# Editing a nanobody against a bacterial NifU domain

An isoleucine in a surface loop sits at the centre of this binding site, surrounded by nanobody side chains. It belongs to the target, a bacterial NIF system FeS cluster assembly NifU C-terminal domain-containing protein.

Target sequence: MNNEIVQKIKDTIEKTRFILQQDGGDIEFVDYKDGIVYVKMQGACVGCSAMNVTLYDGIESILIAEVPEVIGVEPV

Starting nanobody: QLQLVESGGGLVQAGGSMRLSCAASRNIEDAVVGWHRQAPGKQRELVAKISGDVPNYADSVKGRFTISRDNTKNTVYLQMNSLKVEDTAVYYCAAYFGKSRDLYWGQGTQVTVSS

Computed backbone of the complex, before any changes:
């Protein structure tokens, strides 16, 4: 059951990685619990304002829209 | 700080209906609000969420449950119809604020569906 949800999350993340890669960043799935996807952000712009906007407005929005079991995304 | 209080749970016969409420101590318009449930011996699972005015449902409840919100009362509802014994669980509401990355939980309300 959780494997199916996790696979949907991973597939969705893979489809959206190009957004971060345009800025020299990347994203890795870490865990899923209680509706929250935990990810590790990588690359030259980690922690900058542009990376936070990309995560908040881009990848999180796509995950919430595409995966019913997701309410949010948190970097670790 | 945010407090969430669930209410409306109780005992209901299979095939029946029940409406849960999640009252928030402040405005939650900016939150993604979810209803989760935990049956005995099971992991807690999200069954419904609402983001803005857009609802989504787990497959197990689709067509039977409806989530809605009333922002004037800072309250989110879960209408549960055609209840089944397997819907028996403690139901929790959660509010996630993406901008601040804050997650808040209520204490839960028991729903028991008898055959």
């Amino acid at each position: 059951m959780n494997n199916e949800i996790v696979q949907k999350i991973k597939d969705t993340i893979e489809k959206t990685r190009f957004i971060l890669q345009q800025d020299g960043g990347d994203i890795e799935f870490v865990d899923y619990k209680d509706g929250i996807v935990y990810v590790k952000m990588q690359g030259a712009c980690v922690g900058c304002s542009a990376m936070n906007v990309t995560l908040y407005d881009g990848i999180e929005s796509i995950l919430i829209a595409e995966v019913p079991e997701v309410i949010g995304v948190e970097p670790v | 700080q945010l407090q969430l209080v669930e209410s409306g749970g109780g005992l209901v016969q299979a095939g029946g209906s029940m409406r849960l409420s999640c009252a928030a101590s402040r405005n939650i318009e900016d939150a993604v609000v979810g209803w989760h449930r935990q049956a005995p011996g099971k992991q807690r699972e999200l069954v419904a969420k609402i983001s803005g005015d857009v609802p989504n449902y787990a497959d197990s409840v689709k067509g039977r449950f409806t989530i809605s919100r009333d922002n004037t009362k800072n309250t989110v509802y879960l209408q549960m119809n055609s209840l089944k014994v397997e819907d028996t669980a403690v139901y929790y509401c959660a509010a996630y604020f993406g901008k601040s990355r804050d997650l808040y939980w209520g204490q839960g309300t028991q729903v028991t569906v008898s055959s």

That isoleucine is target I71, and binder residues V32, L46, K49 and Y96 all rest against it. Nearby, the binder's framework meets target D34 through H36, R44 and W105. Numbering runs sequentially along each chain and follows no antibody scheme.

All structures, and all verdicts on how an edit affects binding, are computed rather than measured. Each mutant is built from and compared with the baseline, the best design so far.

## CDR3 and the target's strands

The binder edit R101->S lowers predicted affinity. In the starting design, this CDR3 arginine lies against target E74 and P75. Serine is probably too short to reach them, and the mutant cannot be placed reliably on the target.

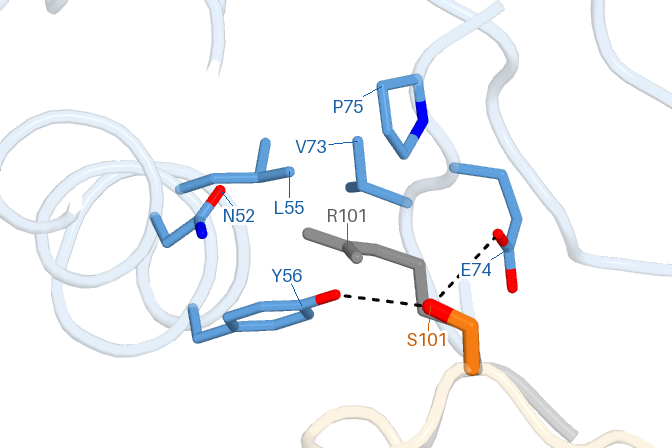
R101->S near target Y56, E74 and P75, with the old side chain gray, the new one orange and target residues blue. Each close-up shows one of several predicted models, with close polar atoms joined by dashes; the text follows the consensus of the predictions, so the two can differ.

With Y96->L, the modelled interface improves, and this mutant becomes the baseline. The CDR3 tyrosine touches target I36, I71, G72 and E74 and hydrogen-bonds to the V73 backbone. Leucine keeps only I71, while binder L103 now meets target I36. In this design, binder R101 bonds to the target's V73 backbone and forms salt bridges with E60 and E74, so the smaller residue may help by making room for it.

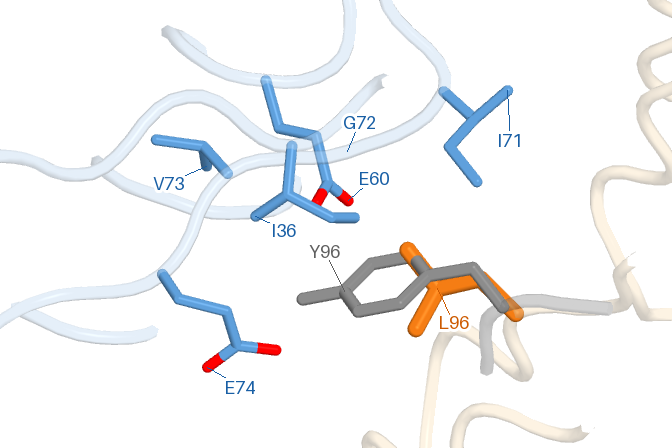
Y96->L beside target I36, I71, V73 and E74.

Predicted affinity falls sharply with L96->I. Leucine's contact with target I71 gives way to a model with no dependable binding position. Isoleucine is just as large but branches nearer the backbone, which suggests that shape matters here.

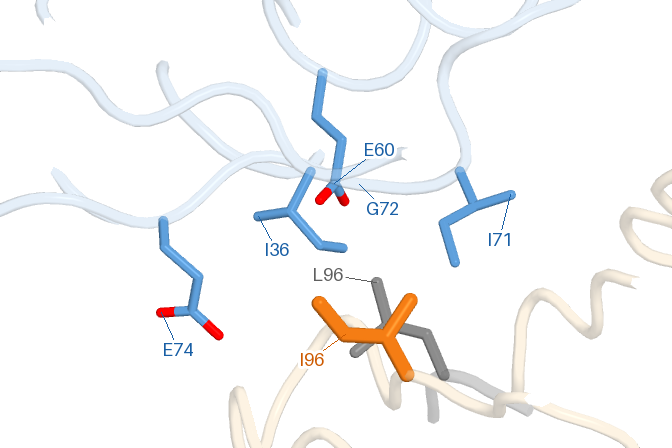
L96->I beside target I36, I71 and G72.

## CDR1, CDR2 and the loop around target I71

The modelled interface deteriorates with A58->G in CDR2. Alanine only grazes target P68 and E69, and glycine grazes E69 alone. So small a change in contacts does not clearly explain the loss.

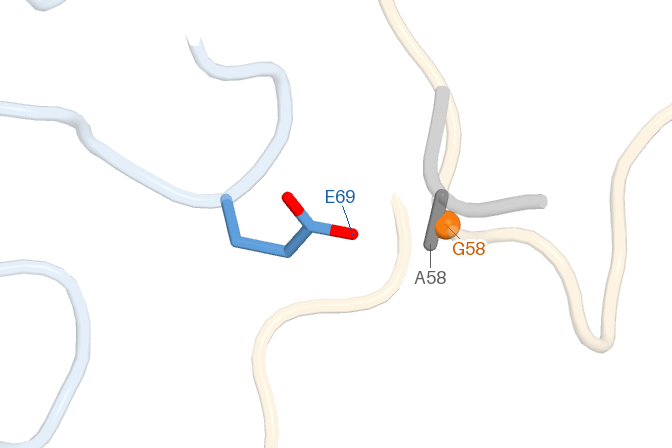
A58->G next to target E69.

K49->R/N56->L/L103->R brings a steep fall in predicted affinity. In the baseline, CDR2's K49 hydrogen-bonds to the backbone of target I64, V67 and V70, while binder N56 touches target P68 and binder L103 touches target I36. The mutant's placement is uncertain, and with several contacts disturbed together, no single edit can be blamed.

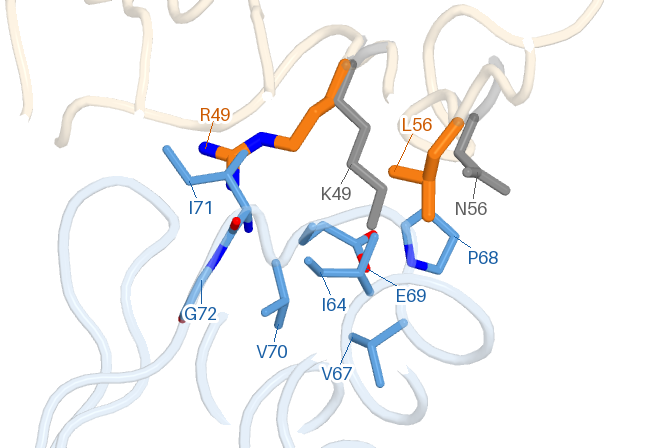
K49->R and N56->L, laid onto the earlier design's pose, near target I64, V67, P68 and V70.

V32->Y makes the modelled interface much worse. This CDR1 valine sits against target I71, whereas the tyrosine mutant finds no convincing fit. An aromatic ring may be too bulky for a space that suits valine.

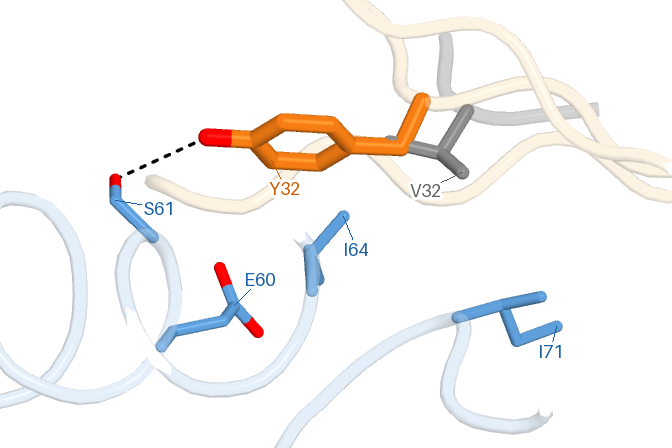
V32->Y near target E60, I64 and I71.

With K49->Y, predicted affinity drops heavily, and no trustworthy complex emerges. Lysine lays its chain along target I64, P68 and I71 and offers its charged tip to backbone oxygens where a helix gives way to a loop. A rigid, neutral tyrosine probably cannot reproduce that arrangement.

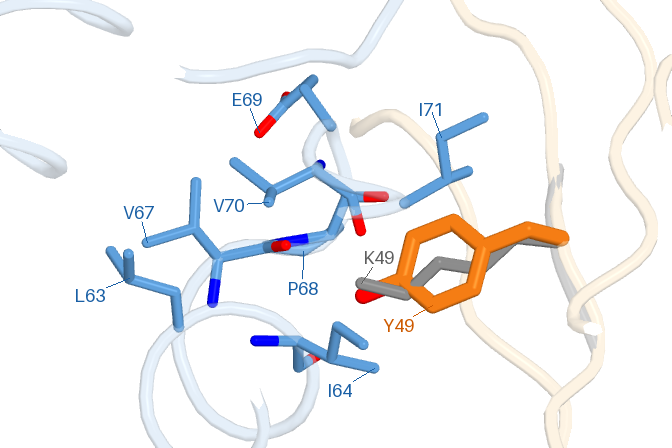
K49->Y, laid onto the earlier design's pose, among target I64, V67, P68 and V70.

## The acidic patch and its hydrophobic neighbours

The modelled interface deteriorates badly with R101->Y. The baseline arginine leans on target Y56, pairs with E60 and E74, and hydrogen-bonds to the V73 backbone. Tyrosine has no positive charge to offer these glutamates, which may be part of why the mutant has no settled position.

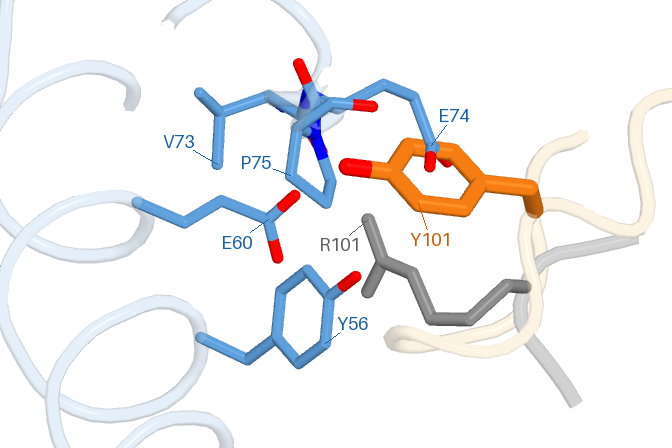
R101->Y, laid onto the earlier design's pose, near target Y56, E60 and E74.

R101->K also sends predicted affinity far down, leaving the binding geometry unresolved. Lysine keeps the charge, so charge alone appears insufficient. Arginine's longer reach and flat, branched tip are probably what let it engage target E60, E74 and V73 at once.

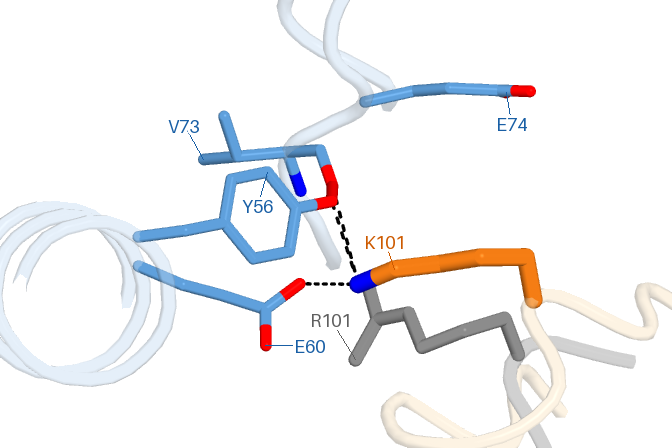
R101->K near target Y56, E60, V73 and E74.

For S51->F/A58->L/L96->I, the predicted loss of affinity is large. Binder S51 and A58, which only brush target I64 and P68/E69 respectively, both gain bulk, and the new contacts cannot be read with confidence. L96->I is very damaging alone, so this mutant says little about the CDR2 edits.

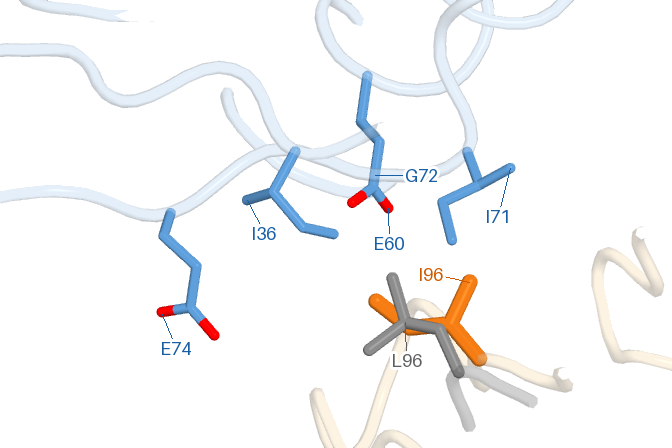
The L96->I edit of this mutant, near target I36 and I71.

S51->N/A58->D/R101->N severely degrades the modelled interface, and no reliable pose remains. Asparagine cannot supply R101's salt bridges, and the new aspartate would put a negative charge near target E69. Losing arginine is a likely cause given the single edits at 101, although the effects are not separated here.

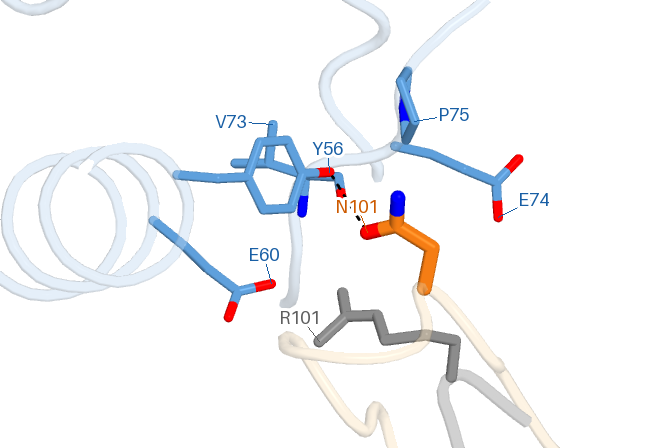
The R101->N edit of this mutant, near target Y56, E60 and E74.

Predicted affinity falls a long way with L96->M. Methionine is hydrophobic but unbranched and more flexible, and the model cannot establish whether it keeps leucine's contact with target I71. As with isoleucine, similar greasiness seems a poor substitute for a matching shape.

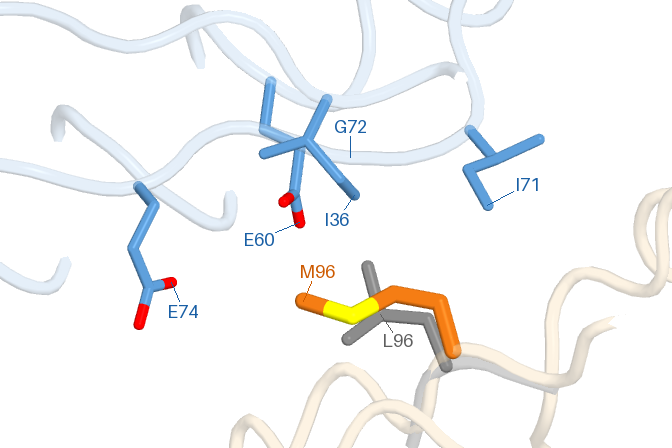
L96->M beside target I36, I71 and G72.

V32->A causes a marked deterioration of the modelled interface, with no well-defined docking. Alanine probably falls short of target I71, which valine reaches. Since tyrosine also fares badly, this position appears to need a closely matched size.

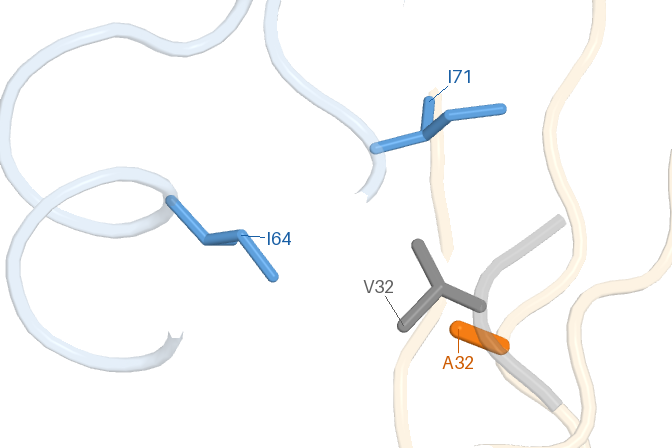
V32->A next to target I64 and I71.

## The CDR2 rim and the CDR3 contacts

Predicted affinity rises with N56->G/Y57->L/L96->Y, and all three edits enter the baseline. Glycine loosens position 56's contact with target P68, which position 57 only skims before and after. Y96 regains target I36, G72, E74 and the V73 backbone bond. Binder R101 loses its own V73 bond and its salt bridges, now simply resting against target E74. Because leucine outperforms tyrosine at 96 earlier, the gain probably comes from the CDR2 pair, though the contacts do not show why.

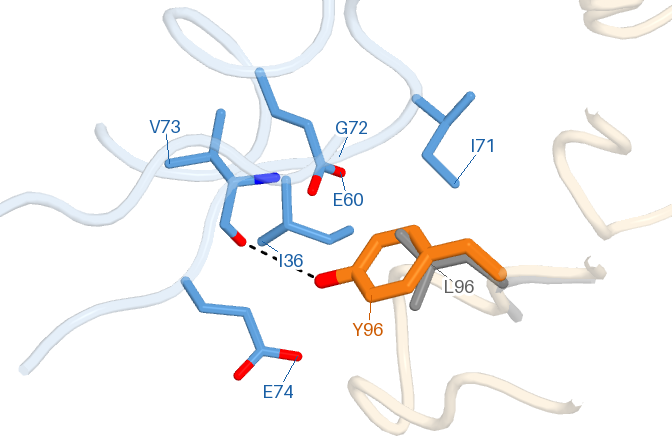
The L96->Y edit of this mutant, beside target I36, I71, V73 and E74.

S51->E lowers predicted affinity. Both side chains make only glancing contact with target I64, and binder R101 even recovers a salt bridge with target E74. Extra negative charge may be unwelcome against an acidic target, but the contacts leave the result unexplained.

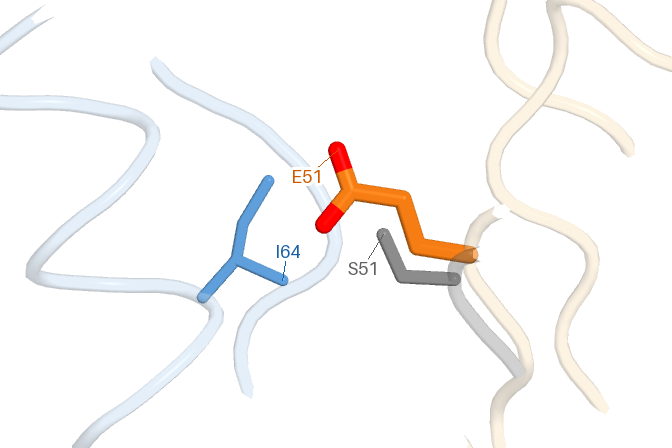
S51->E next to target I64.

On this baseline, A58->G leaves predicted affinity about level and is not kept. Glycine, like alanine, stays at the fringe of target P68 and E69, while binder D59 comes near the similarly charged target E4 and E69. The same edit is unfavorable on the previous baseline, so its effect seems to depend on the surrounding sequence.

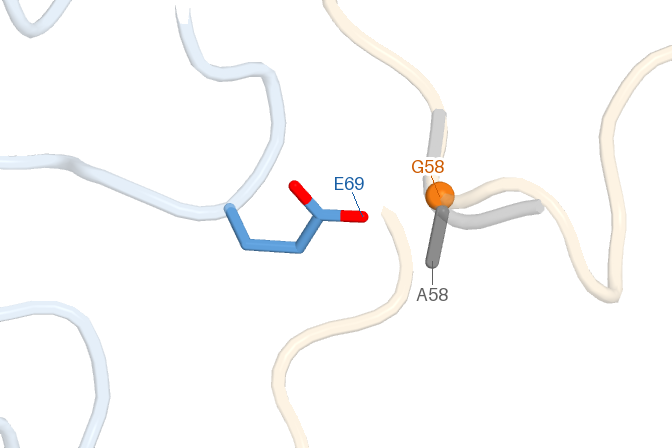
A58->G beside target E69.

The modelled interface holds steady with A58->V, so alanine stays. Valine makes fuller contact with target E69, but a hydrophobic group against a charged loop residue may add little.

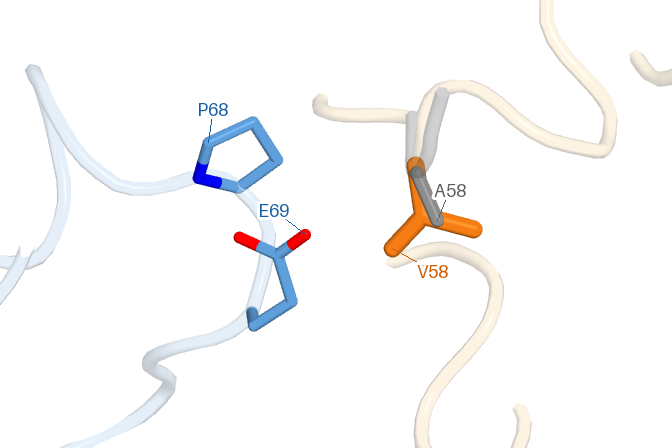
A58->V beside target P68 and E69.

Y96->L improves the modelled interface again and is carried forward. Leucine retains target I71 and gives up tyrosine's other contacts, including the V73 backbone bond. Binder R101 takes over that bond and again pairs with target E60 and E74. The repeated exchange suggests that tyrosine and arginine compete for the same stretch of target strand.

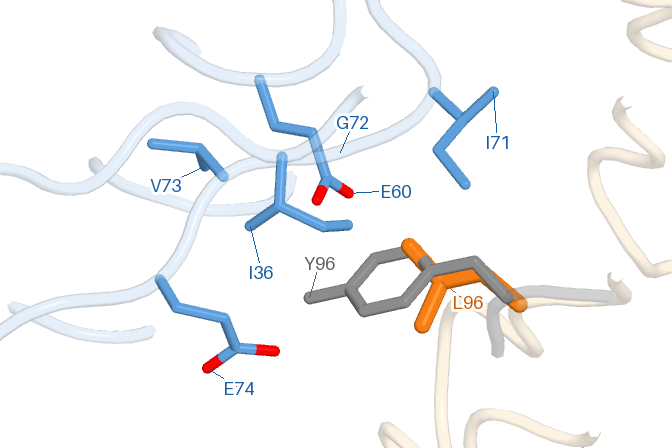
Y96->L near target E60, I71, V73 and E74.

With S51->T/L57->Y/R101->G, predicted affinity plunges and the complex cannot be modelled with confidence. Binder S51 and L57 have only marginal contact with target I64 and P68 respectively, whereas glycine at 101 removes the whole side chain serving the acidic patch. That loss is the likeliest cause, though the other edits may contribute.

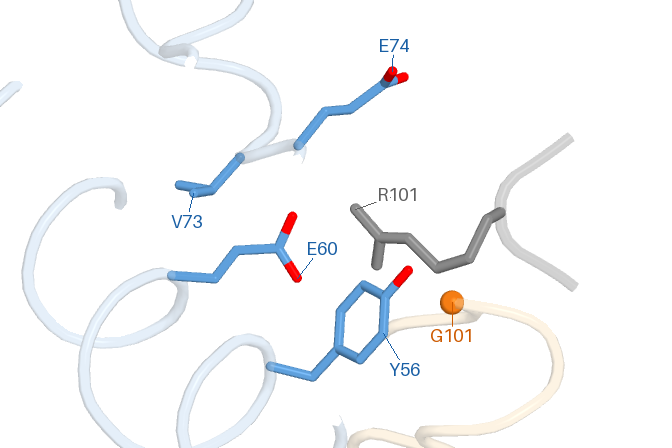
The R101->G edit of this mutant, near target Y56, E60, V73 and E74.

## The whole interface

The best design carries N56->G/Y57->L/Y96->L. Its predicted affinity is far above that of the start, and its interface is modelled with moderate confidence.

Final nanobody: QLQLVESGGGLVQAGGSMRLSCAASRNIEDAVVGWHRQAPGKQRELVAKISGDVPGLADSVKGRFTISRDNTKNTVYLQMNSLKVEDTAVYYCAALFGKSRDLYWGQGTQVTVSS

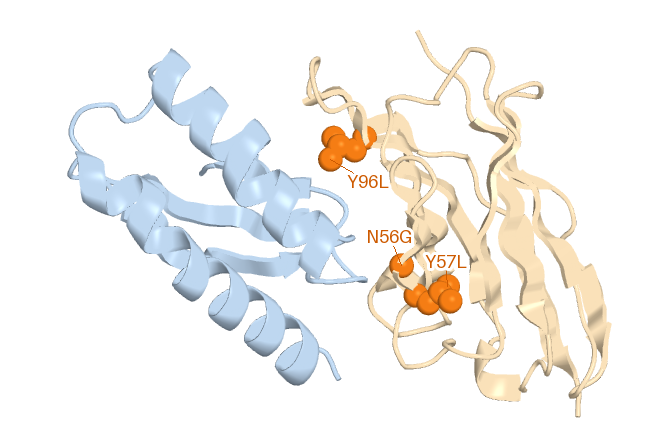
The final complex, with the target pale blue, the binder pale orange and side chains that differ from the start as orange spheres.

The predictions favor closely fitted hydrophobic side chains around target I71: valine at binder position 32 and leucine at 96, supported by L46. They also favor lysine at 49 for the target's loop backbone, and arginine at 101 for target E60, E74 and the V73 backbone. Binder H36, R44 and W105 hold target D34 in the model, though no edit tests them.

At the binder's rim, G56 and L57 are favored as a pair, while no edit at 51 or 58 brings a predicted gain. The changes to avoid are alanine or tyrosine at 32, isoleucine or methionine at 96, tyrosine at 49, glutamate at 51, and replacing R101, even with lysine.